# Fitting a minibinder to phosphoglycerate mutase

The starting design is a 65-residue minibinder made of helices and loops, with a tail rich in serine and arginine. It has no well-defined resting place on its target, the 2,3-diphosphoglycerate-independent phosphoglycerate mutase from Bacillota. Nobody has measured binding here: every structure and outcome is a computed prediction.

The target, possibly a single domain of the enzyme: MKKKLYLMRHGQTMFNEQDRVQGVCDSPLTEKGKEQALYTRDHYFREREIQTDLAISSTQERASDTLELVTEQPYDRLKGIKEMSFGLYEGWLNKMVPRDWETSLPHYGGELFSDAGNRMKETLTEVMKQPDTESVLAVSHGCAIRAFLTACDMKPPRFNNCSVAELDWDPETGIFSLSEIWQNPLL

The starting binder: MISRSRLIRGWKILRKMDLSGLSIEEKRRIVRALFGPDALNQRRYQILLYNSRSSRSSRSSRSSR

This is the structural model for those sequences.
């Protein structure tokens, strides 16, 4: 019997709006970011009558703030689904990040893209093993979600703020499979 | 800190309850019974006291022009 994971990207933040690198650094949700979260609550979760047994967020406040707009559920906060660290590039304009950043960031104190994907996969697998849940809401981050999907041998698309990757998890094989990517239309 | 299992089971109980008409103190007692005596010391459990907070903010007169 497969379990459900609803893996959601947080809403727009000030650094997203400014096109700045936002890995381990944090900035508040914009009013647009709050609107995006409420839109996903109403037009994805509520419209589809999706209820989850467990809610978790990254330990970064932008993720917890987004989750609290989507659900009234009490939730856990997990370091394992934090955004990828960009090291010395934190807070810089995105255009200044080297083109080979996926492999070069450790030279600048950042995280290797594949390492972020592997820790995401490890953390989310451990969560899905929780015996008394069949469905999980997880709020995480753009690069972290793309790295996770890549670690699961998937080809991640662009992932808009407050978009949801709907995944199945097979307890017999331990394998994630992608059911749908629902894109929030509020840009 | 409560266990993840208590979090899940407490939520499964709470989401089936009708909290309409309960005072804030009655809601606090329910939260403490389900999630433990220290639960309300943490932000992530305090949101349970305000079931419609998000929908209220979407109707603010301070919304975009």

Each variant is built on the working design, the best one so far, and compared with it. Mutations always refer to the binder.

## The loops and the first helix

R44N has a negative predicted binding outlook. It trades a long, charged loop residue for a short amide. The binder is not reliably placed with either, so contacts cannot explain the decline.

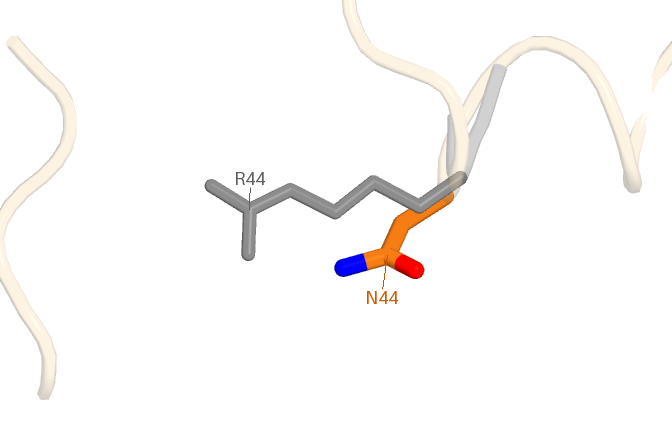
R44N, with the old side chain gray and the new one orange; target residues, blue in the close-ups, are too distant to appear here. Only one of the repeated predictions is pictured each time, with dashes for its possible hydrogen bonds; the discussion ignores those that don't recur across predictions.

S54V is predicted to render the binder neither more nor less potent. The valine sits in a loop and finds no lasting partner on the target, so the serine stays.

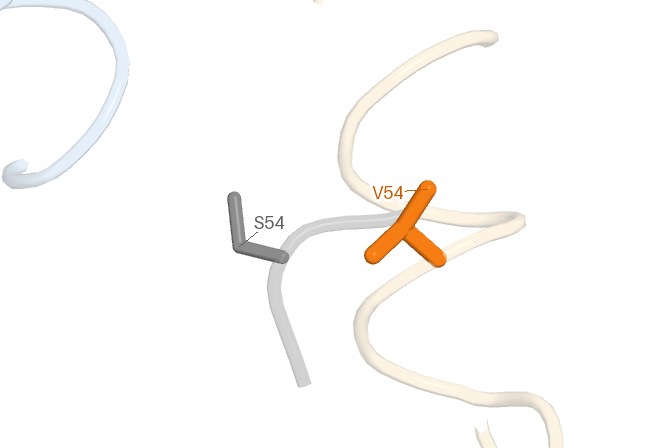
S54V, with no target residue near enough to draw.

Assuming the binder acquires R43Y, the complex is expected to be about as stable as before. The new loop tyrosine rests against target P74. Aromatic rings often pair well with proline, but this contact brings no clear advantage, and the mutation is dropped.

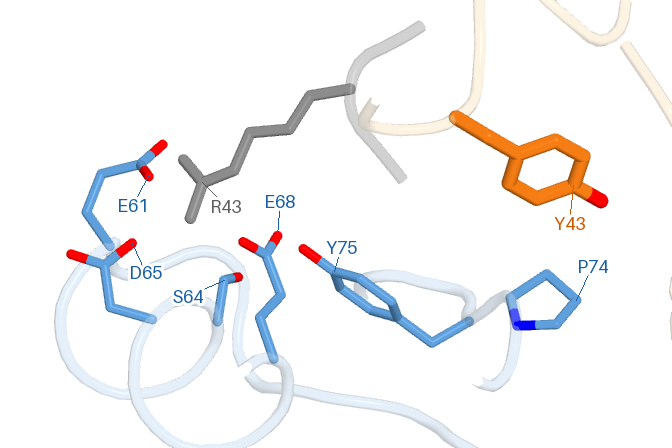
R43Y beside target E61, S64, D65, E68, P74 and Y75.

Variant R4D, modelled against the target, shows a loss in affinity. It reverses a charge in the first helix, but without a dependable placement the loss cannot be traced to any contact.

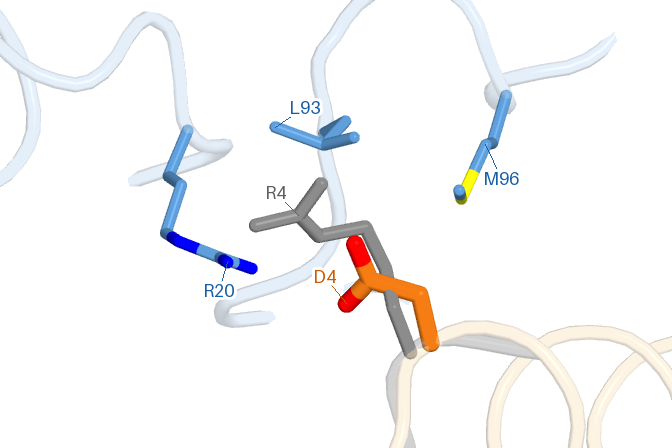
R4D with target R20, L93 and M96.

For S5L, R43N and S55A together, the predicted outlook is neutral. The first helix gains a hydrophobic side chain, while the loops give up a charge and a hydroxyl. The binder remains unsettled, and none of the three is kept.

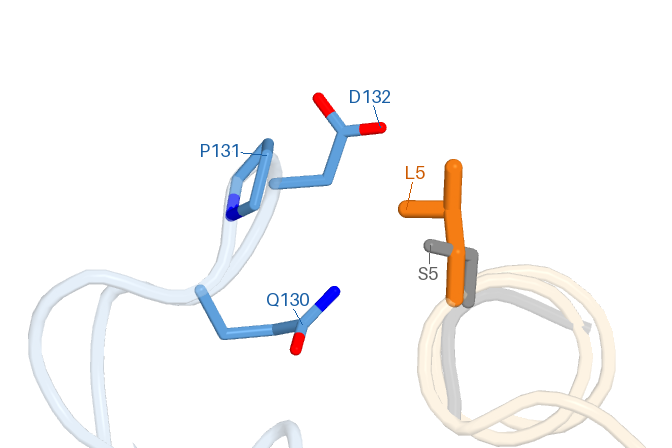
S5L near target Q130, P131 and D132.

R4K, S5Y and Y45I are predicted to make the binder less potent. They preserve the charge at position 4, add a ring next door and remove one from a loop. No clear binding mode emerges, and the blame cannot be divided among them.

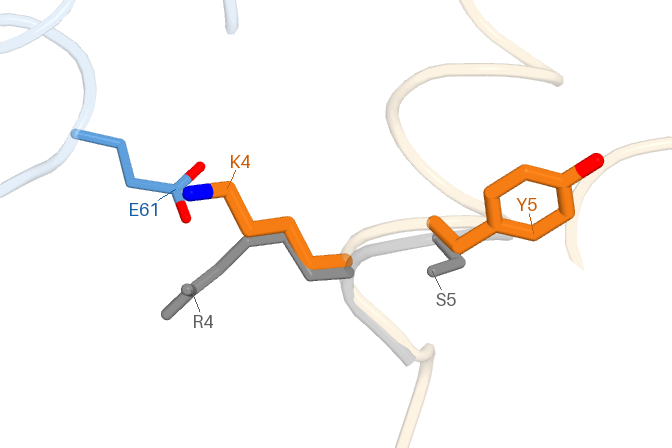
R4K and S5Y with target E61.

With R44G, the complex is expected to be less stable. Glycine removes the side chain and may loosen the loop, though there are no trustworthy contacts to check. As with asparagine, a smaller residue here fares worse than arginine.

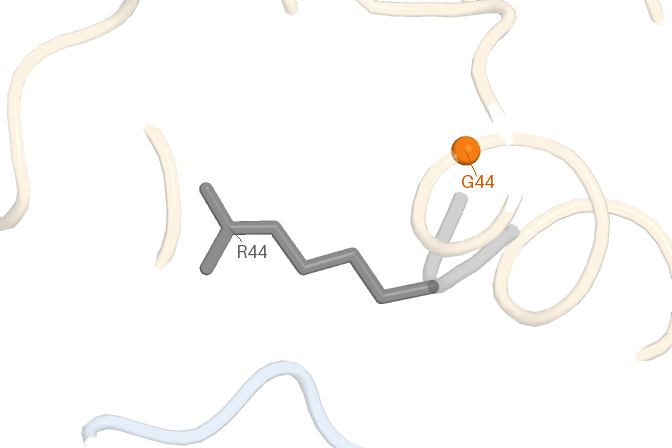
R44G, with no target residue within drawing range.

Variant I8R gives a computed loss in affinity. It puts a charge in place of a hydrophobic side chain on the first helix, and the binder still finds no definite site. Position 8 may prefer to be nonpolar. The starting sequence remains the working design.

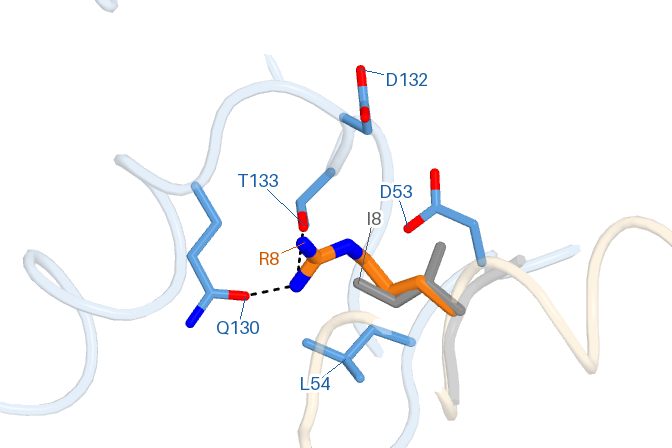
I8R among target D53, L54, Q130, D132 and T133.

The predicted outlook for L7M is positive. The binder now takes up a defined position, with M7 on its first helix lying against target P74, Y75 and D76, where a loop runs into a strand. Methionine is hydrophobic like leucine but unbranched and more flexible, which may let it follow this surface more closely. L7M joins the working design.

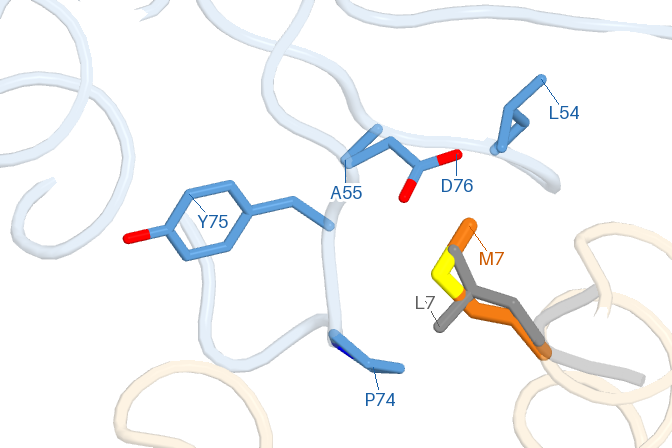
L7M with target L54, A55, P74, Y75 and D76.

## Around target Y75 and L54

R44Q is predicted to render the binder more potent. In the working design, R44 lies against target Y75, hydrogen bonds to its backbone and forms a salt bridge with target D76. Q44 gives up the salt bridge, touches target Y75 and R77, and pairs its own backbone with that of Y75. Binder R43 also gains a hydrogen bond to Y75, although it comes close to the like charge of R77.

Glutamine plausibly fits beside R77 because it is neutral, while offering more reach than asparagine or glycine. R44Q is carried forward.

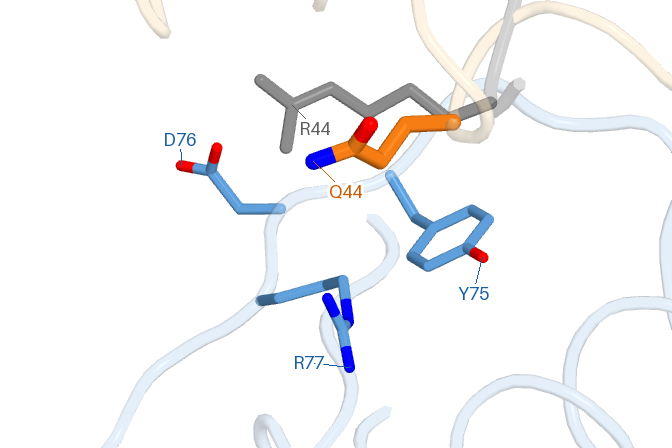
R44Q beside target Y75, D76 and R77.

If the binder takes on R4I, Q44R and L48I, the complex is expected to be far less stable. The defined placement disappears. Binder R4 had lain against target L54 and Q130 and formed salt bridges with D76 and E126, which isoleucine cannot make. Q44R undoes the previous gain, and L48I reshapes a side chain that touched target P74. Any of these could contribute, and all are discarded.

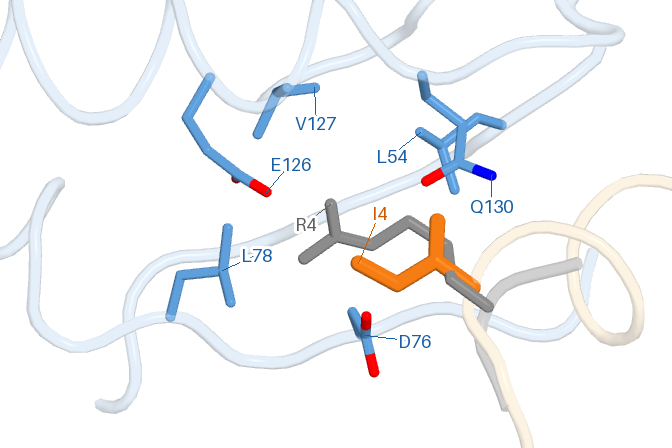
R4I with target L54, D76, L78, E126, V127 and Q130.

Variant L14F shows essentially no change in modelled affinity. Neither side chain at this first-helix position keeps in touch with the target. Elsewhere, binder Q44 loses its backbone pairing with target Y75, and binder R43 is no longer close to target R77. Those effects may offset each other. L14 stays.

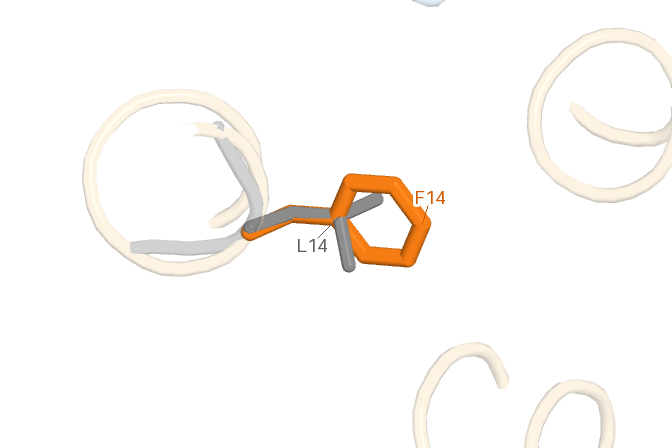
L14F, with no target residue close enough to show.

## Target E68 to Q73 and the patch around D53

Q44N with I47Y has a negative predicted outlook. N44 still touches target Y75 and hydrogen bonds to its backbone, but the backbone-to-backbone pairing is gone. On the binder's fourth helix, Y47 keeps isoleucine's contacts with target E68 and E72, reaches Y75, and hydrogen bonds to the backbone of T71 and Q73.

Added contacts evidently do not guarantee a better design. Asparagine's earlier showing at position 44 makes it a suspect, but the bulky tyrosine could also be responsible. Neither is kept.

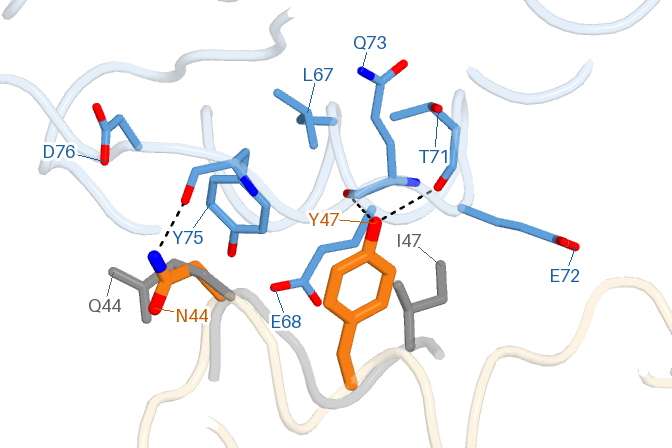
I47Y and Q44N with target L67, E68, T71, E72, Q73, Y75 and D76.

I8V, S20R and I47M together are predicted to make the binder more potent. The smaller V8 holds on to target L54 while shedding isoleucine's contacts with the polar Q130 and D132. M47 rests on target E68 and E72 as I47 did, and binder R43 now leans on E68 too. Loop position 20 has no consistent target contact before or after.

A better fit at position 8 or 47 is plausible, but no single mutation can be credited. All three enter the working design.

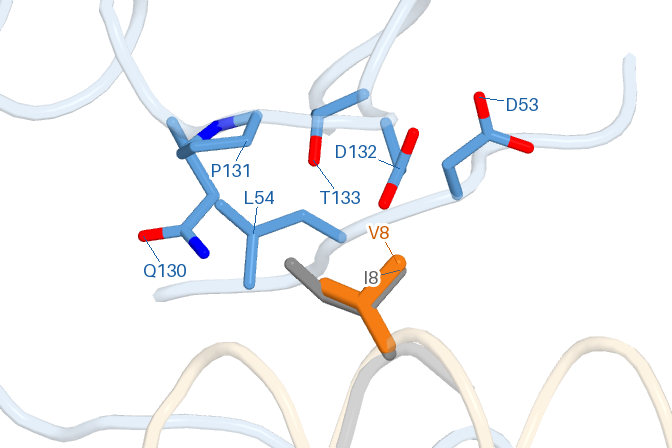
I8V with target D53, L54 and Q130 through T133.

Assuming the binder acquires Q44L and R65Y, the modelled complex is far less stable. The binder no longer sits in a definite place. Q44 had paired with the target Y75 backbone and touched Y75 and R77, whereas R65, at the binder's tip, had no regular partner. That points toward the branched, nonpolar leucine as a poor fit, although the two mutations are not tested apart. Both are dropped.

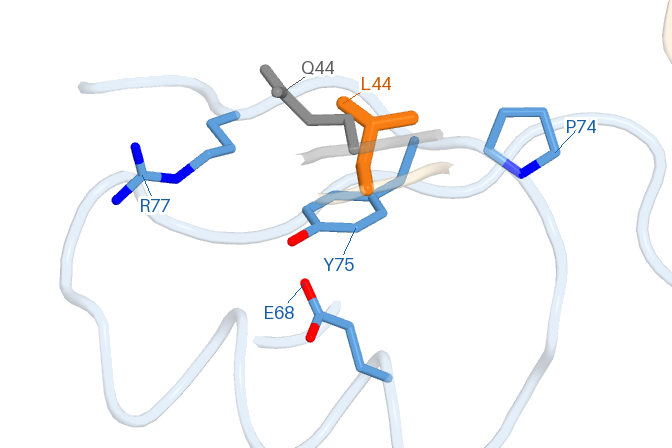
Q44L with target E68, P74, Y75 and R77.

The variant carrying E26Q and M47N shows a computed gain in affinity. Where methionine simply lay against target E68 and E72, N47 hydrogen bonds to the backbone of E68 and T71 and still touches E72. A small amide may suit this spot, where a target helix gives way to a loop and backbone groups can be available.

E26Q removes a negative charge from the second helix, with no sustained target contact either way. It could still help indirectly near such an acidic surface, so the gain belongs to the pair. Both are carried forward.

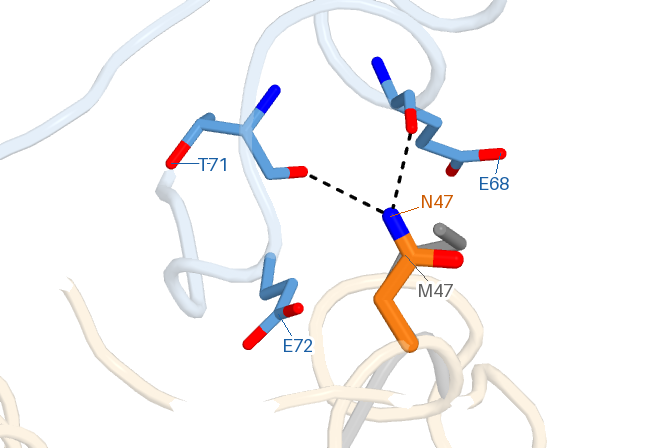
M47N beside target E68, T71 and E72.

For K12Y with Y45H, the predicted outlook is strongly negative. Binder K12 had lain against target D53 and hydrogen bonded to the backbone of D132, while binder Y45 covered target P74. Now the binder's position becomes uncertain. Losing a positive charge between two aspartates may hurt, as may setting a smaller, more polar ring against the proline. The working design is unchanged.

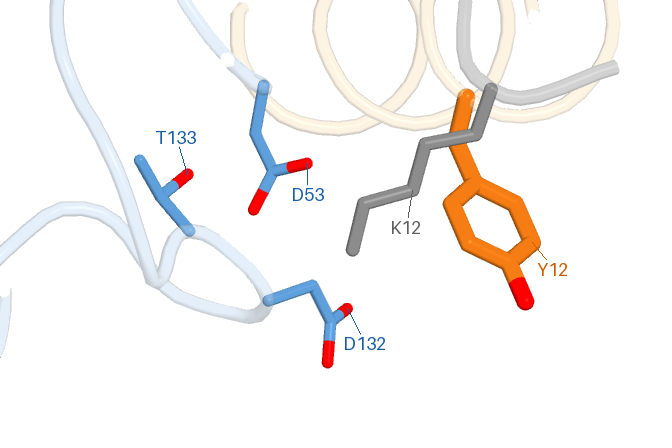
K12Y with target D53, D132 and T133.

R43L, L48F and R56K are predicted to render the binder far less potent. It again loses its defined placement. Binder R43 had formed salt bridges with E61, D65 and E68 along a target helix and hydrogen bonded to target Y75, and leucine can do neither. L48F puts a larger side chain where leucine met target P74, while R56K is a mild swap at a position with no stable contact. The lost salt bridges are a likely cause, though this variant does not isolate them. None of the mutations is kept.

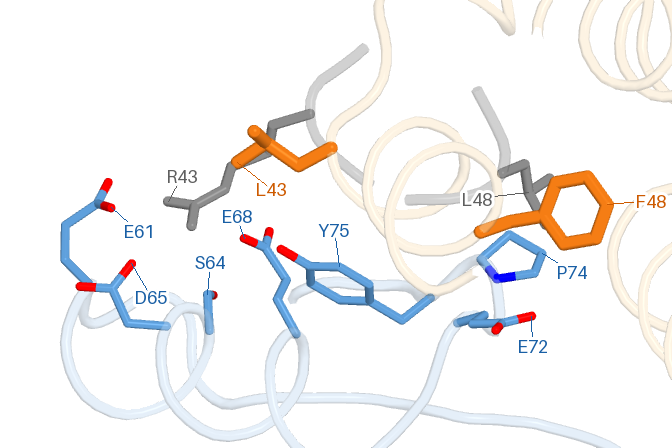
R43L and L48F with target E61, S64, D65, E68, E72, P74 and Y75.

## The whole interface

The best design overall is the one produced by E26Q and M47N. Relative to the start it carries L7M, I8V, S20R, E26Q, R44Q and I47N, and it is predicted to bind far better, with a confidently modelled interface.

Its sequence: MISRSRMVRGWKILRKMDLRGLSIEQKRRIVRALFGPDALNQRQYQNLLYNSRSSRSSRSSRSSR

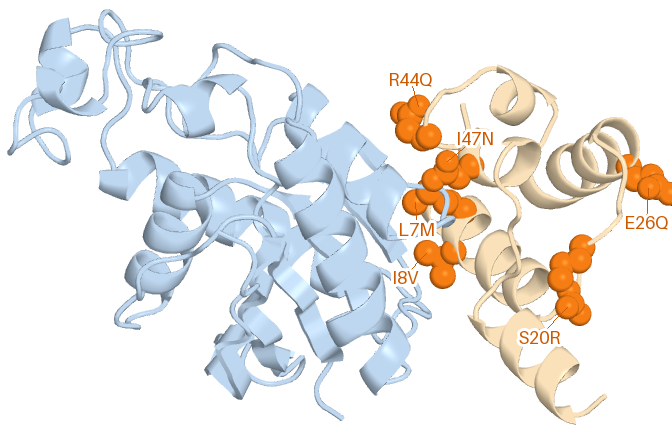
The final complex, with the target pale blue, the binder pale orange and the side chains that differ from the start as orange spheres.

The predictions favor a binder that covers target P74 and L54 with nonpolar side chains. Binder M7, W11, F35, Y45 and L48 gather around P74, and V8 meets L54. Flexible methionine at position 7 has direct support from a single mutation, while a compact hydrophobic residue appears to suit position 8.

Around that center, they favor positive charges facing the target's acids. Binder R4 pairs with target D76 and E126, binder K12 and R15 meet target D53, binder R43 spans target E61, D65 and E68, and binder R53 pairs with target E72. Along the target backbone from E68 to Y75, the favored residues are neutral amides: glutamine at binder position 44, which helps on its own, and asparagine at 47, whose benefit is seen only alongside E26Q.

The predictions argue against shortening residue 44, making residue 4 acidic or placing arginine at position 8. They also caution against hydrophobic or aromatic replacements for binder R4, K12, R43 or Q44 once the interface has formed. Every large predicted loss includes one of those swaps, though always in company with other mutations.